Candidate substitutions in a nanobody against 5-carboxymethyl-2-hydroxymuconate isomerase

The target was 5-carboxymethyl-2-hydroxymuconate isomerase from an unclassified Rhizobacter.

Target sequence: MPVERMMRAVHDAALASELFTVGDVKIRVLVHEHSLVGGINADFVHVFAYVLTGRSEAERKTLSAGIVRGLAALMPAVQAVSCDVREMDRATFSNRRNAGID

Starting nanobody, numbered sequentially from its first residue: EVQLQASGGGLVQAGGSLRLSCAASGSDFVTYSMAWYRQSPGKERELVAKSIIERIKYADSVKGRFTISNDAAKNTVDLQMNSLKPEDTAVYYCNARVWGALGLDVSLYDVWGQGTQVTVSS

Backbone model:
């Protein structure tokens, strides 16, 4: 698994969607030693993408489809590639800025 | 290597219509977005319309008059230009952002077509 290139592909897809500024995009990878696909030892990739509420279904689909297209292009031998977009509640989300630290 | 082939420009009277078409071809690429830009003499190239998967964006000056349509299966993008004005006179450029091989890496990069002239007479 080309972890650094995977992170770059996800970053580039997210920015190319034109939904985020650079500082909004944060990516980390967790690599599992053991995985099954359809009962067989095989690699798969699943992305959990968390975005604040306020984006439309079409916007969220653009993000997930863009990520999958980029990862699939990078890893054509990995059949199982998926991305799920989940919404974070804007009213309860906190970061350094809105918590008054910076 | 990905190439873009554009067609459909020409001369038209004000109030008329034109349809531009652009097709991406090549091996081992996946389109991410397709767009139309234009450049008038003495001005910078500006976005006209862009299709990013399910997101569509228009320049304010063309909203309601131009319609972009994307056919992902054919890797084509069309621009229907209605109610044309002399101010729409420009060279129109097709752009695609694609995932494809660039040197040793698969990356997301821009491809540009040759321009096609659109001239709107008063």

Structures and binding effects alike were computed with a model; nothing was measured.

1. The first candidate carried two substitutions in CDR2 of the starting nanobody, K50E and K57N. In this baseline, binder residues Lys50 and Lys57 each formed a salt bridge with Glu18, a loop residue of the target. The pair was predicted to be strongly harmful, and the starting nanobody remained the baseline. The model did not settle on a reliable placement for the variant, so its new contacts cannot be described. A likely reason is charge: K50E set a negative side chain where a positive one had faced Glu18, and K57N removed a second positive charge. The two effects were not separated.

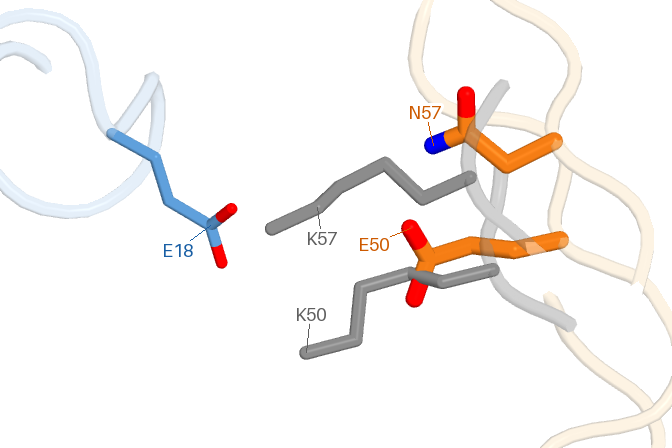
Close-up of K50E and K57N with target residue Glu18; the old side chains are gray, the new ones orange and the target blue. Throughout, dashed lines are the polar contacts of just the one model drawn; some don't hold up in repeat predictions, and the text doesn't count them.

2. The next candidate combined Y32M in CDR1 with L108V in CDR3. The side chain of Tyr32 hydrogen-bonded to the backbone of target residues Ala13 and Ser17 and lay against Ala13, Ala16, Ser17 and Gly66. Leu108 rested on Asp12 of the target. Together the substitutions were predicted to be harmful, and the baseline was kept. Met32 touched only Ala13 and Gly66, while Val108 was barely within reach of Asp12. Elsewhere, the binder's Trp99 gained Asp12 but lost Arg69, and Arg55 lost its salt bridge with Glu59. Methionine has no aromatic ring and no hydroxyl, which probably explains the thinner contact at position 32, but L108V may have contributed.

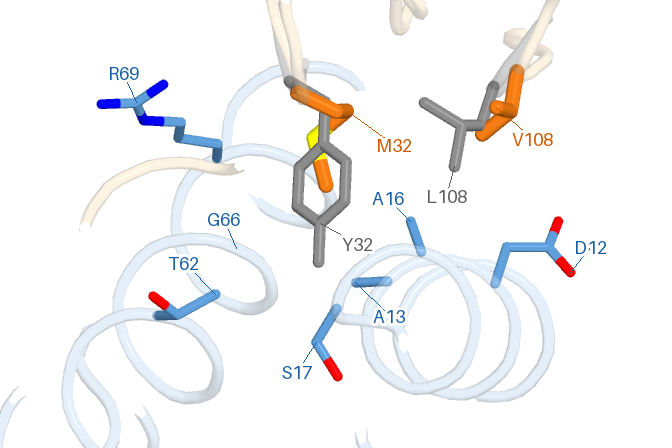
Close-up of Y32M and L108V with target residues Asp12, Ala13, Ala16, Ser17, Thr62, Gly66 and Arg69.

3. Two CDR3 substitutions, L102D and V106F, were then made on the same baseline. Leu102 had no steady contact with the target, and Val106 sat against Ala73. This candidate was predicted to be harmless, with no clear gain or loss, and the baseline did not change. Asp102 still met nothing, whereas Phe106 reached both Ala73 and Leu74. Val30 of the binder also gained Ala73, and Trp99 gained Asp12. Against that, Tyr32 and Ile52 lost contact with Ser17, and the backbone of Glu54 lost its hydrogen bond to Thr62. The larger aromatic side chain plausibly covered more of the nonpolar patch, with the losses elsewhere offsetting it.

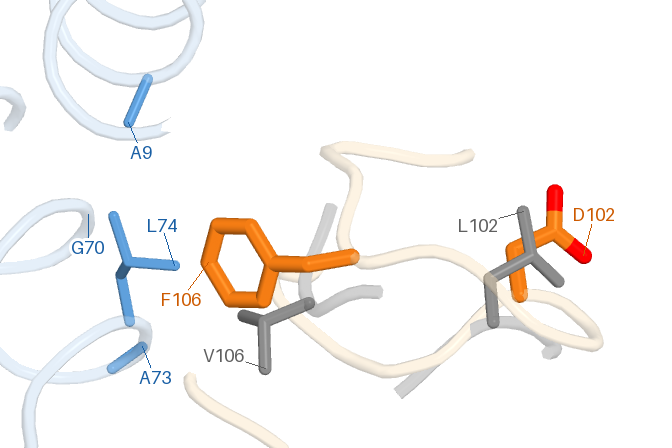
Close-up of V106F and L102D with target residues Ala9, Gly70, Ala73 and Leu74.

4. The fourth candidate paired V106Q with L108K, both in CDR3. As before, Val106 lay against Ala73 and Leu108 against Asp12 of the target. The combination was predicted to be harmful, so the baseline stood. Gln106 moved its contact to Leu74, while Lys108 stayed on Asp12 and formed a salt bridge with it. The backbone of Leu104 also gained a hydrogen bond to Arg5. On paper these contacts look no poorer than the old ones, so they do not explain the result; a new salt bridge was evidently not enough to secure an improvement.

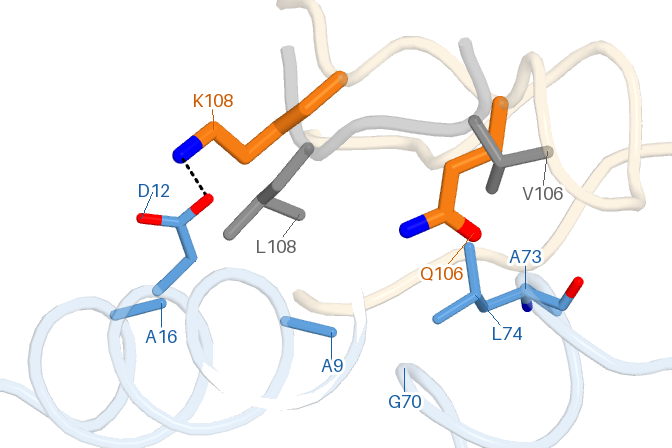
Close-up of V106Q and L108K with target residues Ala9, Asp12, Ala16, Gly70, Ala73 and Leu74.

5. Another candidate joined Y32K in CDR1 to L104Y in CDR3. Tyr32 held its two backbone hydrogen bonds and its contacts with Ala13, Ala16, Ser17 and Gly66, while Leu104 had no steady partner on the target. The model predicted this pair to be severely harmful, and the baseline was retained. No dependable placement emerged, so no new contacts can be given. Lysine would put a positive charge among small, mostly nonpolar target residues, which is a probable cause, although L104Y was not tested apart from it.

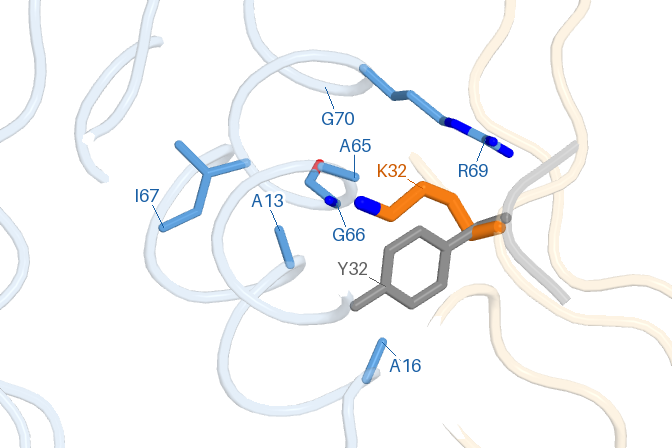
Close-up of Y32K, with the variant laid onto the earlier design's pose, and target residues Ala13, Ala16, Ala65, Gly66, Ile67, Arg69 and Gly70.

6. V106Q was tried again, this time with R97K, also in CDR3. Arg97 came only marginally close to Ala16 of the target, and Val106 sat against Ala73. The outcome was predicted to be harmless, and the baseline was left as it was. Lys97 kept the same marginal approach to Ala16, Gln106 again shifted to Leu74, and Tyr32 lost its contact with Ser17. R97K preserved the positive charge, which may be why little changed there. Since V106Q was tolerated here, some suspicion for the fourth candidate's loss moves to L108K, though the comparison is indirect.

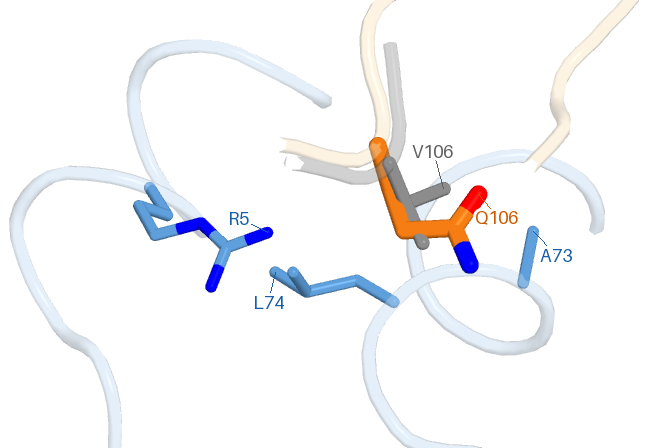
Close-up of V106Q with target residues Arg5, Ala73 and Leu74.

7. The next pair was V30F in CDR1 and I52V in CDR2. Val30 rested on target residue Arg69. Ile52 touched Ser17, Glu18 and Thr62, and its backbone hydrogen-bonded to Thr62. The two together were predicted to be very harmful, leaving the baseline in place. The variant had no trustworthy modelled placement, so its contacts are unknown. Both new side chains are nonpolar, which makes size the likelier issue: phenylalanine is much bulkier than valine, and valine is slightly smaller than isoleucine. Which change mattered remains open.

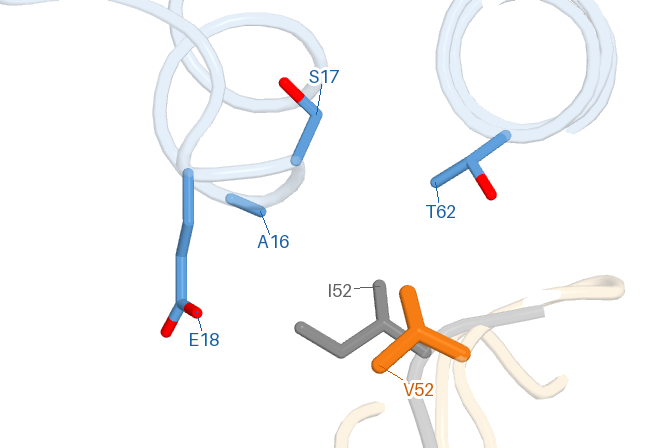
Close-up of I52V with target residues Ala16, Ser17, Glu18 and Thr62.

8. Two CDR2 positions changed in the eighth candidate, I52N and R55Q. Ile52 had the contacts just described. Arg55 formed a salt bridge with Glu59, touched Leu19 and Thr62, and hydrogen-bonded through its side chain to the backbone of Ser17 and through its own backbone to Thr62. This combination was predicted to be profoundly harmful, and the baseline was not replaced. Again the model offered no reliable placement. I52N exchanged a nonpolar side chain for a polar one, and R55Q removed the charge that had faced Glu59; either could have contributed.

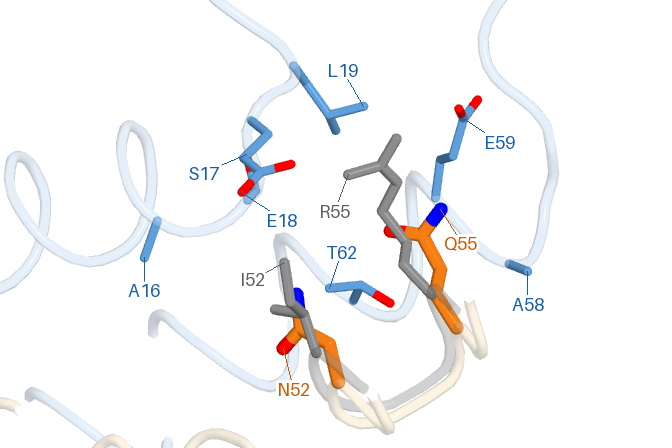
Close-up of R55Q and I52N with target residues Ser17, Glu18, Leu19, Ala58, Glu59, Thr62 and Ala16.

9. K50R and R55S, also in CDR2, made up the following candidate. Lys50 was bridged to Glu18 of the target, and Arg55 still had its contacts with Ser17, Leu19, Glu59 and Thr62. The substitutions were predicted to be greatly harmful, so the baseline carried on unchanged. The model could not place this variant with confidence either. K50R kept the positive charge, so a loss of charge at position 50 cannot be the reason. Serine is far smaller than arginine and uncharged, which makes R55S a reasonable suspect, but not a proven one.

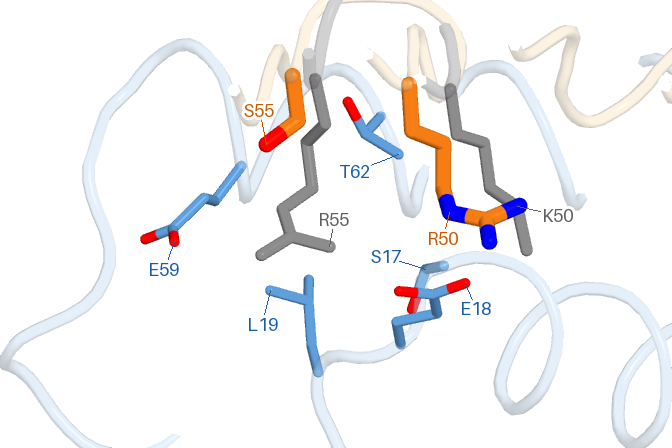
Close-up of R55S and K50R with target residues Ser17, Glu18, Leu19, Glu59 and Thr62.

10. The tenth candidate brought together Y32F in CDR1 and R97L in CDR3. Tyr32 had its side-chain hydrogen bonds to the backbone of Ala13 and Ser17 as well as its contacts with Ala13, Ala16, Ser17 and Gly66; Arg97 was only marginally near Ala16. This pair was predicted to be helpful, and it became the new baseline. Phe32 kept all four contacts but gave up the hydrogen bonds, and Leu97 stayed just as marginal to Ala16. The likely reason is that both substitutions left less polar side chains beside small, mostly nonpolar residues. Their shares of the gain are unknown.

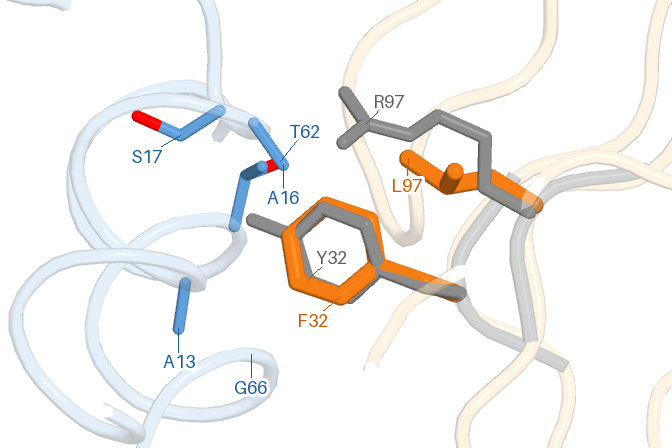
Close-up of Y32F and R97L with target residues Ala13, Ala16, Ser17, Thr62 and Gly66.

11. On that new baseline, R55L in CDR2 was combined with A101V in CDR3. Arg55 retained its salt bridge with Glu59, its contacts with Leu19, Glu59 and Thr62, and its hydrogen bonds to Ser17 and Thr62. Ala101 had no steady contact. The candidate was predicted to be helpful and was carried forward as the baseline. Leu55 lay against Ala58, Glu59 and Thr62 without the salt bridge or the hydrogen bonds, and Val101 still met nothing. Val106 gained Leu74, while Ile52 lost Thr62. A nonpolar side chain of fair size probably suits Ala58 and the neighboring surface, although A101V cannot be ruled out as a contributor.

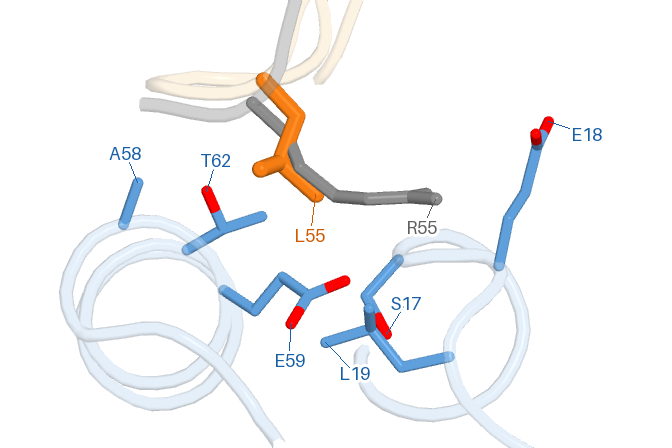
Close-up of R55L with target residues Ser17, Glu18, Leu19, Ala58, Glu59 and Thr62.

12. I53Y in CDR2 and W99E in CDR3 came next. Ile53 touched Thr62, Ala65 and Arg69 of the target, and Trp99 covered Ala9, Ala13, Arg69, Gly70 and Ala73. Together they were predicted to be extremely harmful, and the baseline was unchanged. No credible placement was found for the variant. W99E replaced a large aromatic side chain with a smaller, negatively charged one in a largely nonpolar area, a probable cause of much of the loss. The effect of I53Y was not isolated.

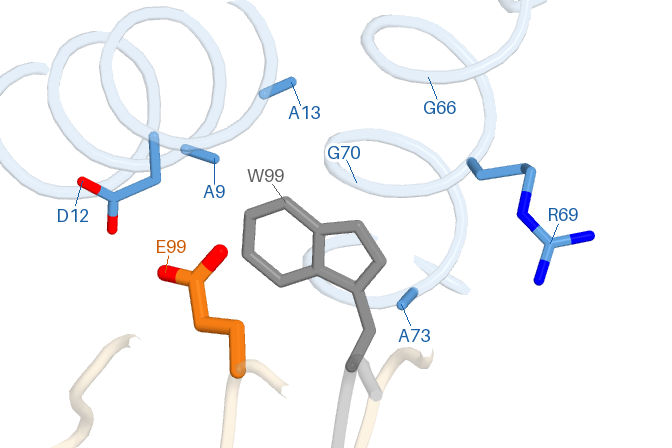
Close-up of W99E with target residues Ala9, Asp12, Ala13, Gly66, Arg69, Gly70 and Ala73.

13. The thirteenth candidate held K57T in CDR2 and W99Y in CDR3. Lys57 was salt-bridged to Glu18, and Trp99 had the broad set of contacts given above. The model predicted the pair to be strongly harmful, and the baseline persisted. This time the contacts could be read: Thr57 had no steady partner, Tyr99 kept Ala9, Gly70 and Ala73 but lost Ala13 and Arg69, and Val106 lost Ala73. Tyrosine is aromatic but smaller than tryptophan, so reduced coverage is a likely factor, together with the missing positive charge at position 57.

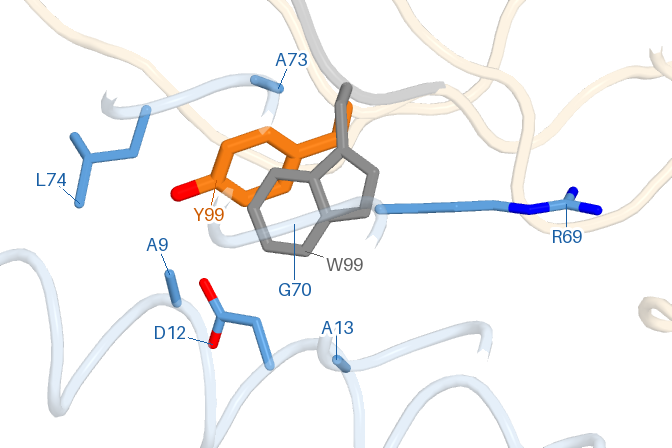
Close-up of W99Y with target residues Ala9, Asp12, Ala13, Arg69, Gly70, Ala73 and Leu74.

14. L104E and V106F, both in CDR3, were then introduced. Leu104 had no steady contact, and Val106 touched Ala73 and Leu74. The combination was predicted to be helpful and became the baseline. Glu104 came marginally close to Arg5 of the target, and Phe106 stayed on Ala73 and Leu74. Val30 gained Ala73, while Trp99 lost Arg69. The larger aromatic side chain at position 106 may have covered the nonpolar patch better, but V106F had been merely harmless alongside L102D, so L104E or the changed background may also have mattered.

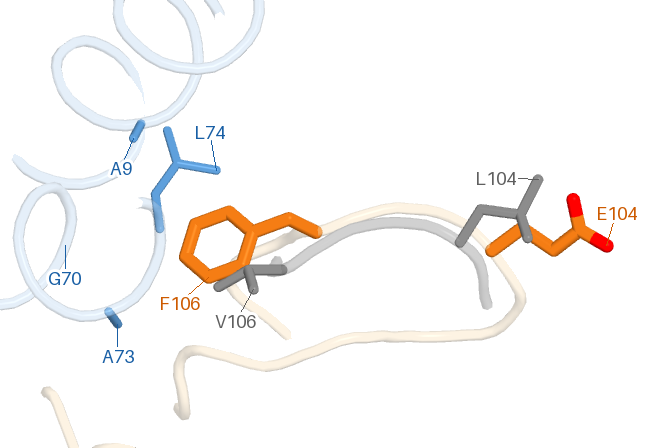
Close-up of V106F and L104E with target residues Ala9, Gly70, Ala73 and Leu74.

15. The next candidate placed two aromatic residues in CDR3, D105Y and L108W. Asp105, which had bridged to Arg5 in the starting nanobody, was now only marginally near it, and Leu108 rested on Asp12. The pair was predicted to be markedly harmful, and the baseline was kept. Tyr105 found no steady partner, and Trp108 still lay against Asp12. D105Y did remove a negative charge from the vicinity of Arg5, but these small changes in contact do not account for so large a loss.

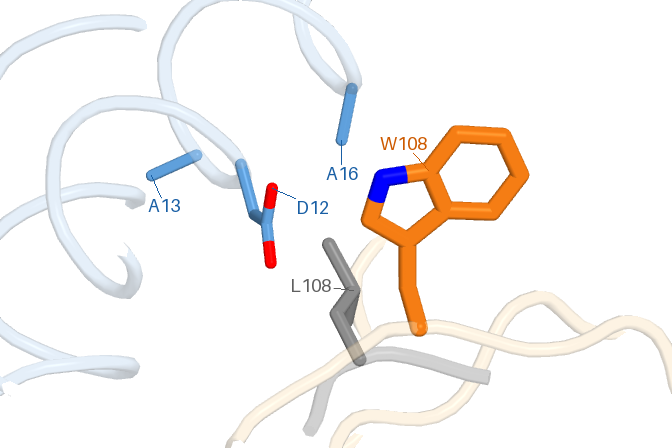
Close-up of L108W with target residues Asp12, Ala13 and Ala16.

16. The sixteenth candidate returned arginine to CDR2 through L55R and again included D105Y. Leu55 sat against Ala58, Glu59 and Thr62, and Asp105 remained marginal to Arg5. The outcome was predicted to be harmful, and the baseline stayed in place. Arg55 recovered its hydrogen bonds to Ser17 and Thr62 and touched Leu19, Glu59 and Thr62, but it did not regain the salt bridge with Glu59; Tyr105 had no steady contact. A charged side chain probably suits this spot less well than leucine, though D105Y may share the blame.

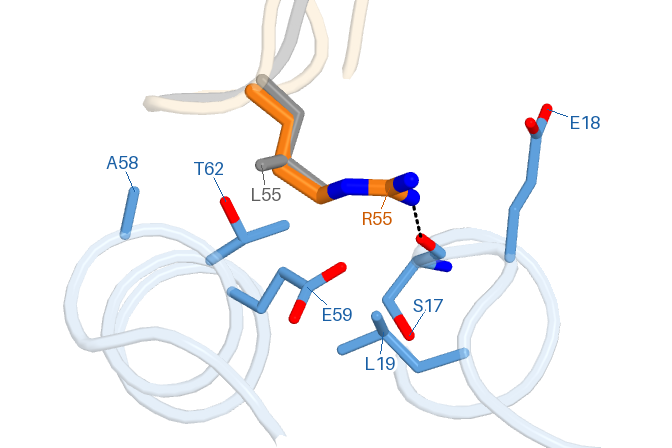
Close-up of L55R with target residues Ser17, Glu18, Leu19, Ala58, Glu59 and Thr62.

The overall best was therefore the fourteenth candidate, which combined Y32F, R55L, R97L, A101V, L104E and V106F. It was predicted to be far better than the starting nanobody, with a confidently modelled interface.

Final nanobody: EVQLQASGGGLVQAGGSLRLSCAASGSDFVTFSMAWYRQSPGKERELVAKSIIELIKYADSVKGRFTISNDAAKNTVDLQMNSLKPEDTAVYYCNALVWGVLGEDFSLYDVWGQGTQVTVSS

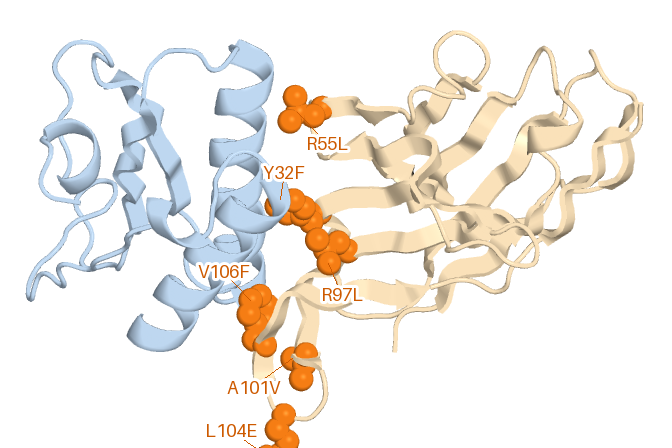
The whole final complex, with the target in pale blue, the binder in pale orange and the side chains that differ from the start as orange spheres.

What this target wants from a binder

The predictions favor a mostly nonpolar center flanked by positive charge. At position 99, tryptophan spanned Ala9, Asp12, Ala13 and Gly70 in the final model, and both candidates that replaced it, with glutamate or tyrosine, fared much worse. At position 32, phenylalanine appeared in a helpful pair, while methionine and lysine appeared in harmful ones. An aromatic side chain without a charge is the best-supported choice there, and the tyrosine hydroxyl seems dispensable.

At position 55, leucine is favored over arginine, glutamine and serine, although every comparison included a second substitution. Phenylalanine at position 106 was harmless or helpful in its two pairings; glutamine there was harmless once and part of a harmful pair once. Isoleucine at position 52 and leucine at position 108 are best kept, since every candidate that changed either one was predicted to be harmful.

Lysines at positions 50 and 57 faced Glu18, and every candidate that altered them lost heavily. Opposite charge is the simplest explanation, but K50R kept that charge and still failed beside R55S, so charge alone may not be sufficient. Aspartate at position 105 also merits caution, because D105Y was present in two harmful pairs.

The predictions therefore advise against placing charge at position 32, shrinking the aromatic side chain at position 99, or removing the positive charges that face Glu18. They also advise against judging a substitution by its new polar contacts alone: L108K gained a salt bridge within a harmful pair, while Y32F and R55L gave up hydrogen bonds within helpful ones. Testing these substitutions singly would show which of them carry the effects.